User: What surface of the bacterial cysteine-rich protein YhjQ does this nanobody cover?

The target: MSKYSSCLEACQECAVACQNCLYQMAGMESSNDCPKCCIECAEICEQAVRVLARDSRYAEQYCQLCAEICDWCAEQCGEHDHEHCKKCAEACRECAEECRKMVGAAA

The starting nanobody: QVQLQESGGGLVQAGGSLRLSCAASGNTSNIYSIGWYRQAPGKEREFVAAITRKGYASYADSVKGRFTISRDNAKNTVYLQMNSLKPEDTAVYYCASSALFYWGQGTQVTVSS

In silico complex, binder last:
Amino acid sequence: MSKYSSCLEACQECAVACQNCLYQMAGMESSNDCPKCCIECAEICEQAVRVLARDSRYAEQYCQLCAEICDWCAEQCGEHDHEHCKKCAEACRECAEECRKMVGAAA
Amino acid sequence: QVQLQESGGGLVQAGGSLRLSCAASGNTSNIYSIGWYRQAPGKEREFVAAITRKGYASYADSVKGRFTISRDNAKNTVYLQMNSLKPEDTAVYYCASSALFYWGQGTQVTVSS
Repeated sequence: MSKYSSCLEACQECAVACQNCLYQMAGMESSNDCPKCCIECAEICEQAVRVLARDSRYAEQYCQLCAEICDWCAEQCGEHDHEHCKKCAEACRECAEECRKMVGAAA
Repeated sequence: QVQLQESGGGLVQAGGSLRLSCAASGNTSNIYSIGWYRQAPGKEREFVAAITRKGYASYADSVKGRFTISRDNAKNTVYLQMNSLKPEDTAVYYCASSALFYWGQGTQVTVSS
């Protein structure tokens, strides 16, 4: 339980930030993949929380996919000046970093 | 289908440097980021560094300031410049992508004191 707590918390915060960014960007024009990346990122972060909470044998794979999607989302949202995008990008960077640490954790 | 091939490993004295390469081939259009991972004998694999398609790099705390990851998109190759090497860096180094579904075969790095 405790070995996952920082990753689980980062995924929870990232999912919330991505949902907020998605909603705030609704109706705005975007020249990149934001807010489409927020959809994918929120969904994978929510799944990462579930698999970490139950100590799934697949937690490593889900966390690594989460890290990949969070990297994409951080870069896309980081190109926008909006406060919700800046917060989303930072949460995604932190989540990706924590998820990468999960290599070998579920083995 | 993607293939990853590492190169550049070897034996080096502590304080020395090595540059590892990871050449990607096949259908790489779905690969957003490529990372380096390492595994020392008797230990679990650990994250070392990753770089995104647009060049954003991230590092494990244990290598920050000593290792630099970069990529050459024209060659589909990612590099890991390892400076100030320590015996603790001794491991097989793997490049990997797509949530660890694609791994190279690994390249041995041995840092002698």

Expert: The modelled site is mostly helical, spanning target residues Glu60 to Glu79 and Arg93 to Ala105. Every structure and binding effect here is computed, and none is measured. Numbering runs sequentially along each chain, without an antibody scheme.

User: The first step is Ala50Glu, in the binder's CDR2. The starting design has no reliable pose, so the alanine's contacts are unknown. I only have budget for variants predicted to improve binding. Does this qualify?

Expert: It doesn't; predicted binding goes down. The variant has no reliable pose either, so contacts can't explain the drop.

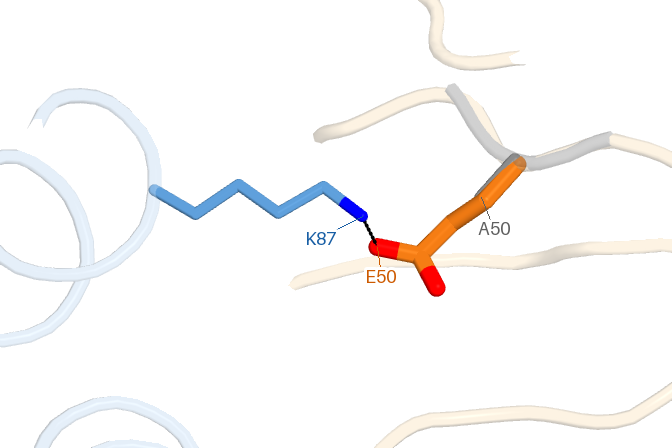
Ala50Glu near target Lys87, with the old binder laid onto the new pose, the old side chain gray, the new one orange and target residues blue. These views use one predicted model apiece and draw its polar contacts as dashes; the description keeps to bonds found in a majority of the models.

User: Is Tyr32Lys, at an equally unplaced CDR1 position, a predicted upgrade over the running best?

Expert: No, it's a downgrade. The pose remains uncertain, as does the reason, and the starting design stays.

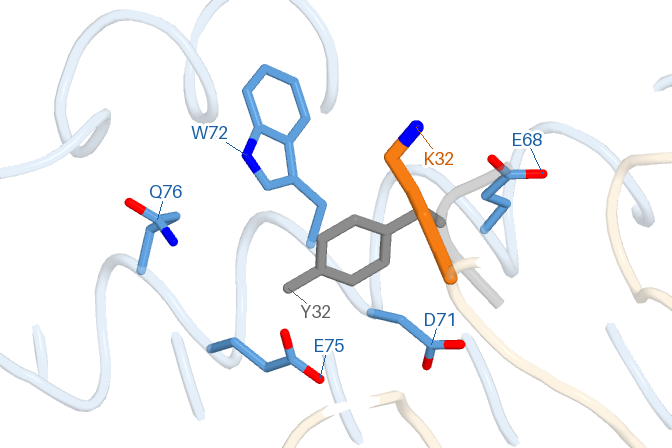
Tyr32Lys with target Glu68, Asp71, Trp72 and Glu75.

User: Tyr56 in CDR2 also has no dependable contacts. Tag predicted binding for Tyr56Arg as better, worse or tie.

Expert: Better, and the mutation is kept. A credible pose appears, with Arg56 forming a salt bridge to target Glu75 and resting against target Arg93. Pairing with the acid probably outweighs the nearby positive charge.

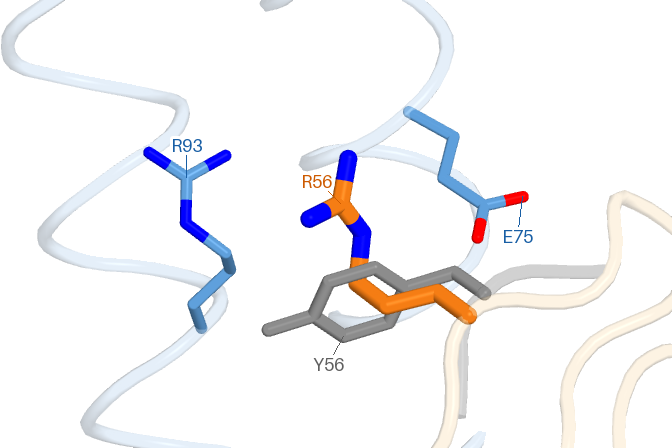
Tyr56Arg with target Glu75 and Arg93.

User: Next is Ser58Gln in CDR2, where serine only grazes target Arg100. Does it fit my budget?

Expert: It does; predicted binding goes up, so Gln58 stays. It packs against target Glu97 and Arg100, hydrogen bonding to the former's backbone and to the latter. Binder Arg56 also gains a salt bridge to target Glu97. The longer amide seems to span a gap that serine cannot.

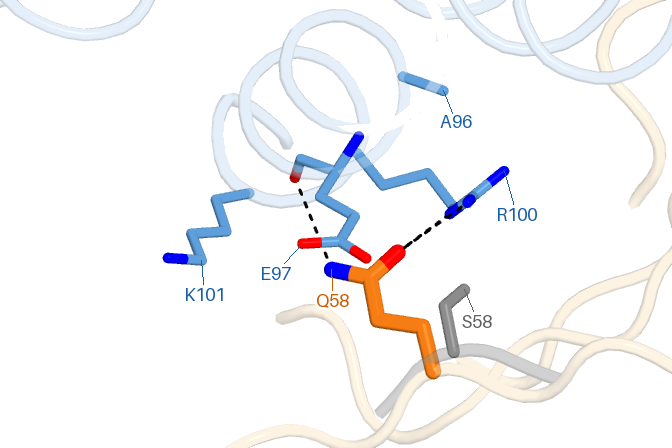
Ser58Gln with target Ala96, Glu97, Arg100 and Lys101.

User: Ala99 in CDR3 just brushes target Glu68. Is Ala99Gly an upgrade?

Expert: No, it's a predicted downgrade. Glycine makes only faint contact with target Gln64, Leu65 and Glu68, while binder Tyr32 loses its hydrogen bond to target Glu75 and binder Thr52 its packing there. Added flexibility may unsettle the neighboring loops.

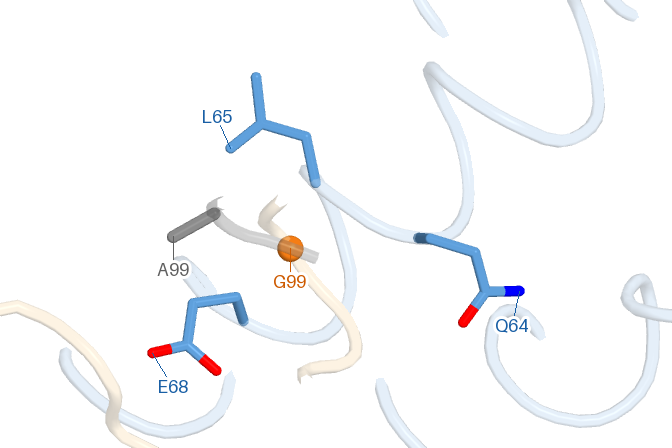
Ala99Gly with target Gln64, Leu65 and Glu68.

User: Now Ser33Thr with Gln58Met. Ser33 in CDR1 hydrogen bonds to target Asp71 and, through its backbone, Glu68; Gln58 holds target Glu97 and Arg100. Better, worse or tie?

Expert: Far worse, by prediction. Thr33 keeps serine's bonds, but Met58 hardly reaches either partner, and binder Arg56 loses target Glu97. Methionine's lack of an amide is the likelier cause, though the mutations aren't separated.

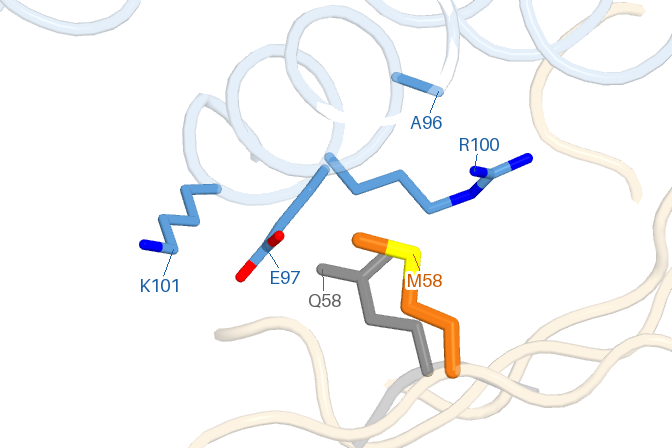
Gln58Met with target Ala96, Glu97, Arg100 and Lys101.

User: This step pairs Tyr32Pro with Ala99Gly. Tyr32 lies against target Glu68, Asp71, Trp72 and Glu75, hydrogen bonding to the first and last; Ala99 skims Glu68. Does the pair qualify?

Expert: It qualifies; predicted binding rises, and both carry forward. Pro32 still packs on target Glu68, Asp71 and Trp72, Gly99's backbone now bonds to Glu68, and binder Arg53 forms a salt bridge with target Glu75. Since Gly99 alone hurts, proline appears decisive, perhaps by stiffening CDR1 or by changing how the loops fit together.

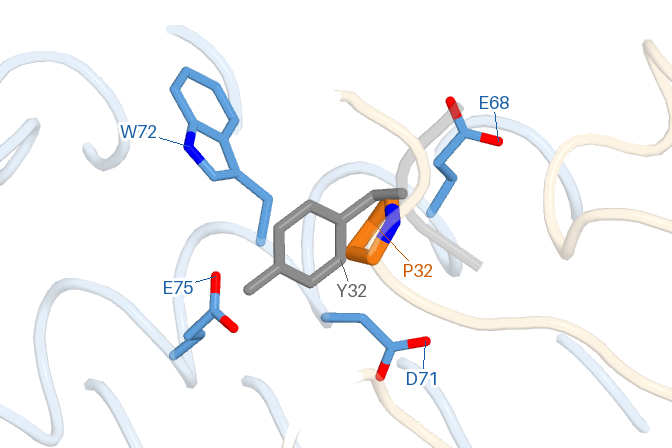
Tyr32Pro with target Glu68, Asp71, Trp72 and Glu75.

User: Ser98 in CDR3 sits against target Ala67 and Glu68 and hydrogen bonds to target Arg100. Is Ser98His an upgrade?

Expert: No, it's a large predicted downgrade. Histidine retains only packing on target Arg100, and new hydrogen bonds elsewhere don't compensate. Losing touch with the helix around Glu68 may be the cost.

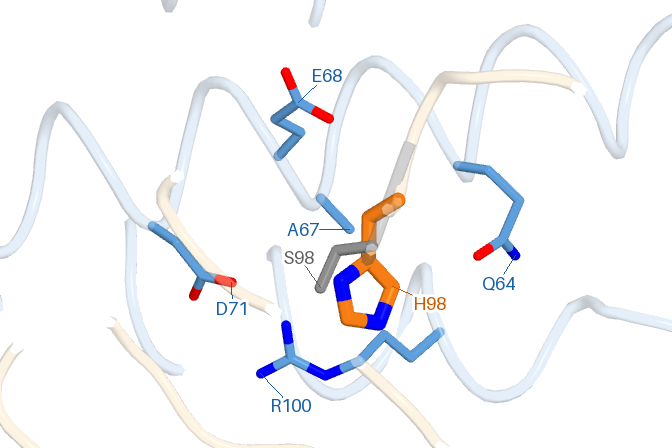
Ser98His with target Gln64, Ala67, Glu68, Asp71 and Arg100.

User: Pro32 packs on target Glu68, Asp71 and Trp72, and Phe101 in CDR3 on target Leu65. How would you tag Pro32Ser plus Phe101Tyr?

Expert: Worse, in the prediction. Ser32 hydrogen bonds to target Glu68 but gives up Trp72, while Tyr101 keeps Leu65. Binder Arg53 loses its salt bridge, and binder Ser98 its bond to target Arg100. Uncovering the tryptophan may matter, but neither mutation is isolated.

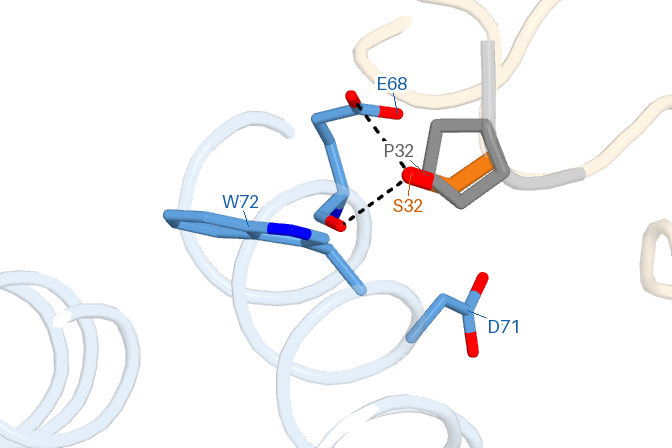
Pro32Ser with target Glu68, Asp71 and Trp72.

User: Next come Asn30Asp, Pro32Tyr, Ser98Tyr and Phe101Leu together. Asn30 in CDR1 grazes target Glu68, and the others have the contacts just described for the running best. Is this within budget?

Expert: Yes; predicted binding goes up, and this becomes the running best. Asp30 remains peripheral. Tyr32 packs from target Glu68 to Glu75, including Trp72, and regains both hydrogen bonds. Tyr98 lies against target Gln64, Glu68 and Arg100, and Leu101 against target Gln61 and Gln64. Broader coverage of the helix plausibly helps, though no single mutation can take the credit.

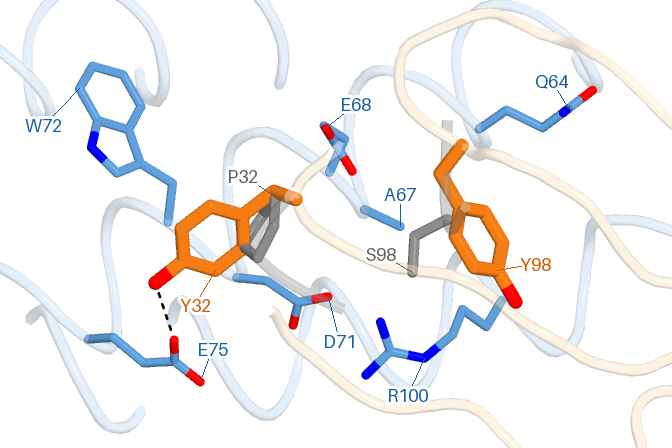
Ser98Tyr and Pro32Tyr with target Gln64, Glu68, Trp72, Glu75 and Arg100.

User: Gln58 still hydrogen bonds to target Arg100 and the backbone of target Glu97. Is Gln58Glu an upgrade?

Expert: No, it's a steep predicted downgrade, and no trustworthy pose remains. Glutamate has nearly the same shape, but it cannot donate a hydrogen bond to that backbone and would probably repel Glu97.

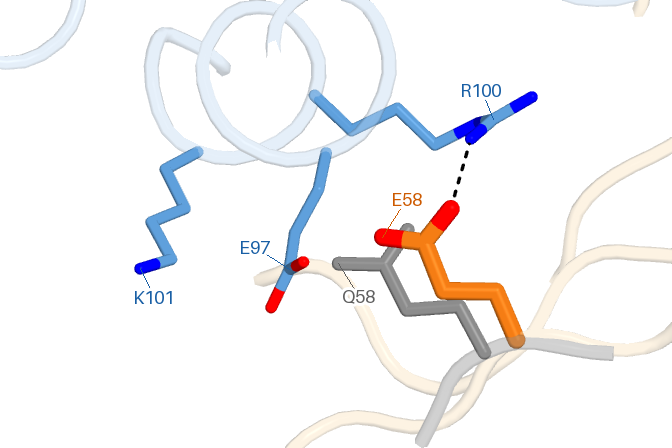
Gln58Glu with target Glu97, Arg100 and Lys101.

User: Tag Tyr32Phe, Ser33Asp, Thr52Arg and Tyr98Arg combined. Tyr32 and Thr52 of CDR2 both hydrogen bond to target Glu75, Ser33 bonds to target Glu68 and Asp71, and Tyr98 packs on target Gln64, Glu68 and Arg100.

Expert: Far worse in the model, with no dependable pose. Four hydroxyls disappear, and Asp33 would face acidic residues. Either could hurt, but the blame can't be divided.

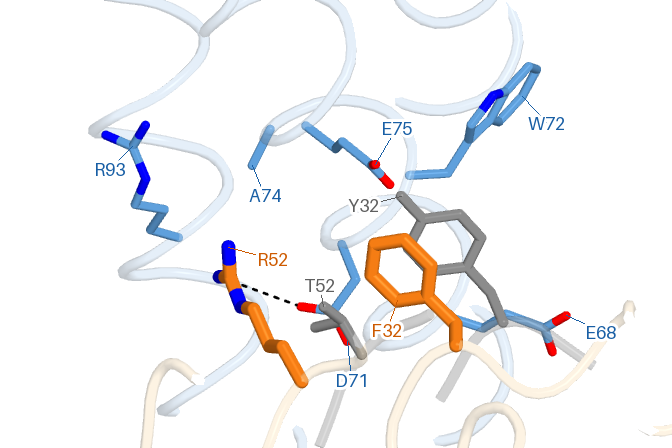
Tyr32Phe and Thr52Arg with target Glu68, Asp71, Trp72, Glu75 and Arg93.

User: Does Tyr32Arg with Tyr98Asp qualify? Both tyrosines cover target Glu68, with Tyr32 extending to Glu75 and Tyr98 to Arg100.

Expert: It doesn't; predicted binding falls sharply. Arg32 touches only target Trp72, forming no salt bridge, while Asp98 puts a negative charge beside target Glu68. Binder Arg56 also loses target Glu75. Lost packing and repulsion probably both contribute.

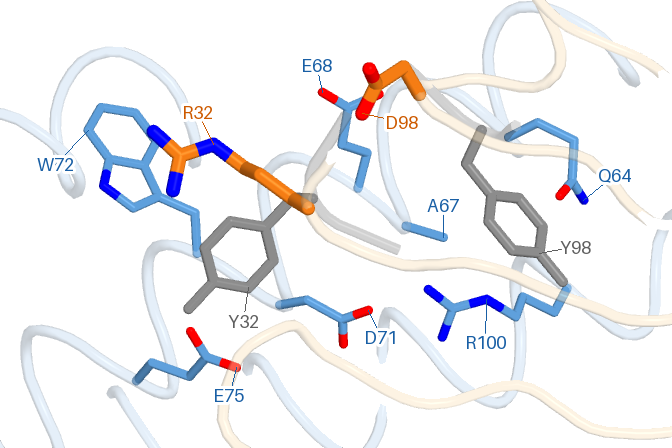
Tyr32Arg and Tyr98Asp with target Glu68, Trp72, Glu75 and Arg100.

User: Gly99 makes only light contact with target Leu65 and Glu68. Is Gly99Thr an upgrade?

Expert: No, a large downgrade is predicted. Threonine packs on and hydrogen bonds to target Glu68, yet binder Ser33 loses its bond to that residue, Tyr32 its bond to target Glu75, and Phe47 its packing on target Lys101. The branched side chain may gain local contacts by displacing the wider interface.

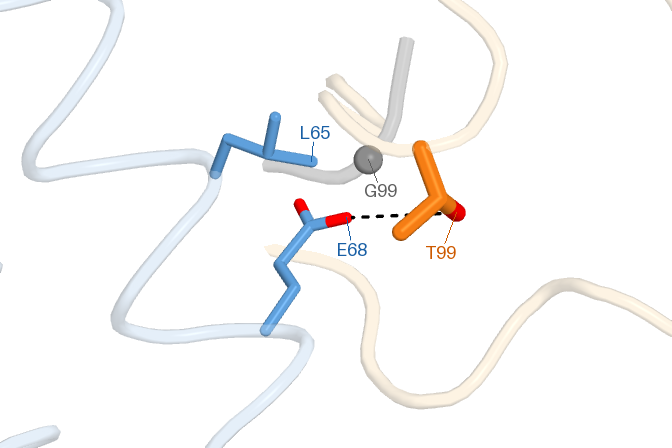
Gly99Thr with target Leu65 and Glu68.

User: Lys54 in CDR2 packs on target Glu75 and forms a salt bridge with target Glu79. Better, worse or tie for Lys54Asn?

Expert: Far worse, as modelled. Asparagine scarcely reaches target Glu75, and the Glu79 bridge is gone. Binder Arg53 takes over a bridge to Glu75 from Arg56, but lysine's length and charge appear hard to replace.

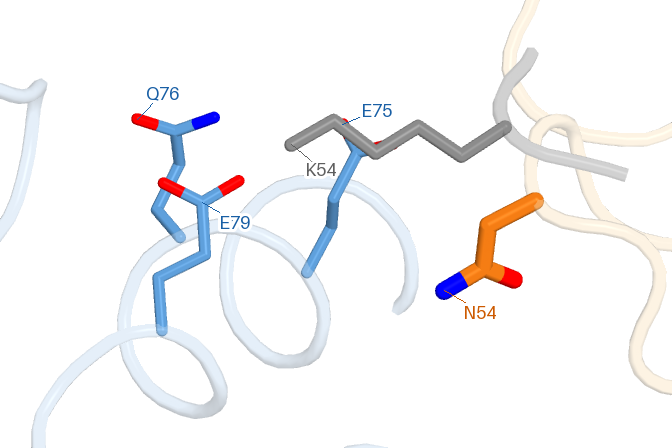
Lys54Asn with target Glu75, Gln76 and Glu79.

User: Consider Ile31Leu, Ser33Trp, Thr52Gln and Arg56Tyr. Ile31 in CDR1 grazes target Glu68, Ser33 and Thr52 hydrogen bond to target Asp71 and Glu75 respectively, and Arg56 forms salt bridges with both. Does this set make the budget?

Expert: It doesn't; predicted binding drops heavily, and the pose becomes unreliable. Removing Arg56 reverses an earlier gain, and tryptophan may crowd position 33, though neither effect is isolated here.

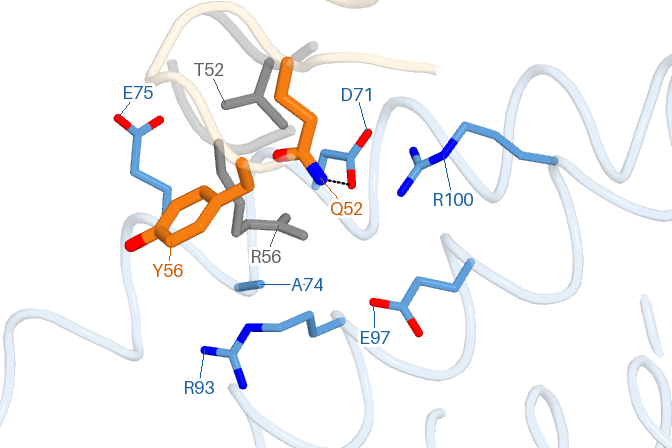
Arg56Tyr and Thr52Gln with target Asp71, Glu75, Arg93 and Arg100.

User: Which design comes out best, and what does this target want?

Expert: The best carries Asn30Asp, Tyr56Arg, Ser58Gln, Ser98Tyr, Ala99Gly and Phe101Leu, with Tyr32 restored. It has a confident modelled interface and is predicted to bind far better than the start.

Its sequence: QVQLQESGGGLVQAGGSLRLSCAASGNTSDIYSIGWYRQAPGKEREFVAAITRKGRAQYADSVKGRFTISRDNAKNTVYLQMNSLKPEDTAVYYCASYGLLYWGQGTQVTVSS

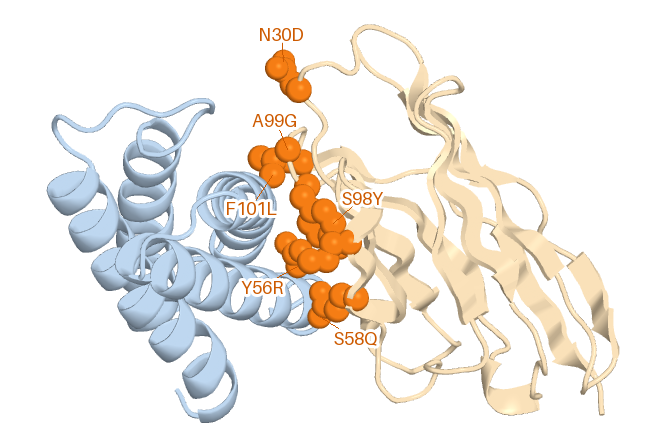
The final complex, with the target pale blue, the binder pale orange and side chains that differ from the start as orange spheres.

The predictions favor long, positive side chains at binder positions 54 and 56, facing target Asp71, Glu75 and Glu79, and a neutral amide at 58 to link target Glu97 and Arg100. Single mutations support these choices most directly.

With less certainty, they favor small hydroxyl residues at binder 33 and 52, a tyrosine or proline ring at 32 against target Trp72, and Tyr98 with Leu101 around target Gln64. Binder framework residues Tyr37, Phe47 and Trp103 cover target Arg100, Lys101 and Val103, while binder Arg45 pairs with target Glu60. Glycine at binder 99 succeeds only alongside other changes.

The predictions disfavor glutamate at binder 58, histidine at 98 and threonine at 99, and probably acids at 33 or 98. Even on this acidic surface, positive charge seems to need precise placement, since neither variant with lysine or arginine at 32 improves predicted binding.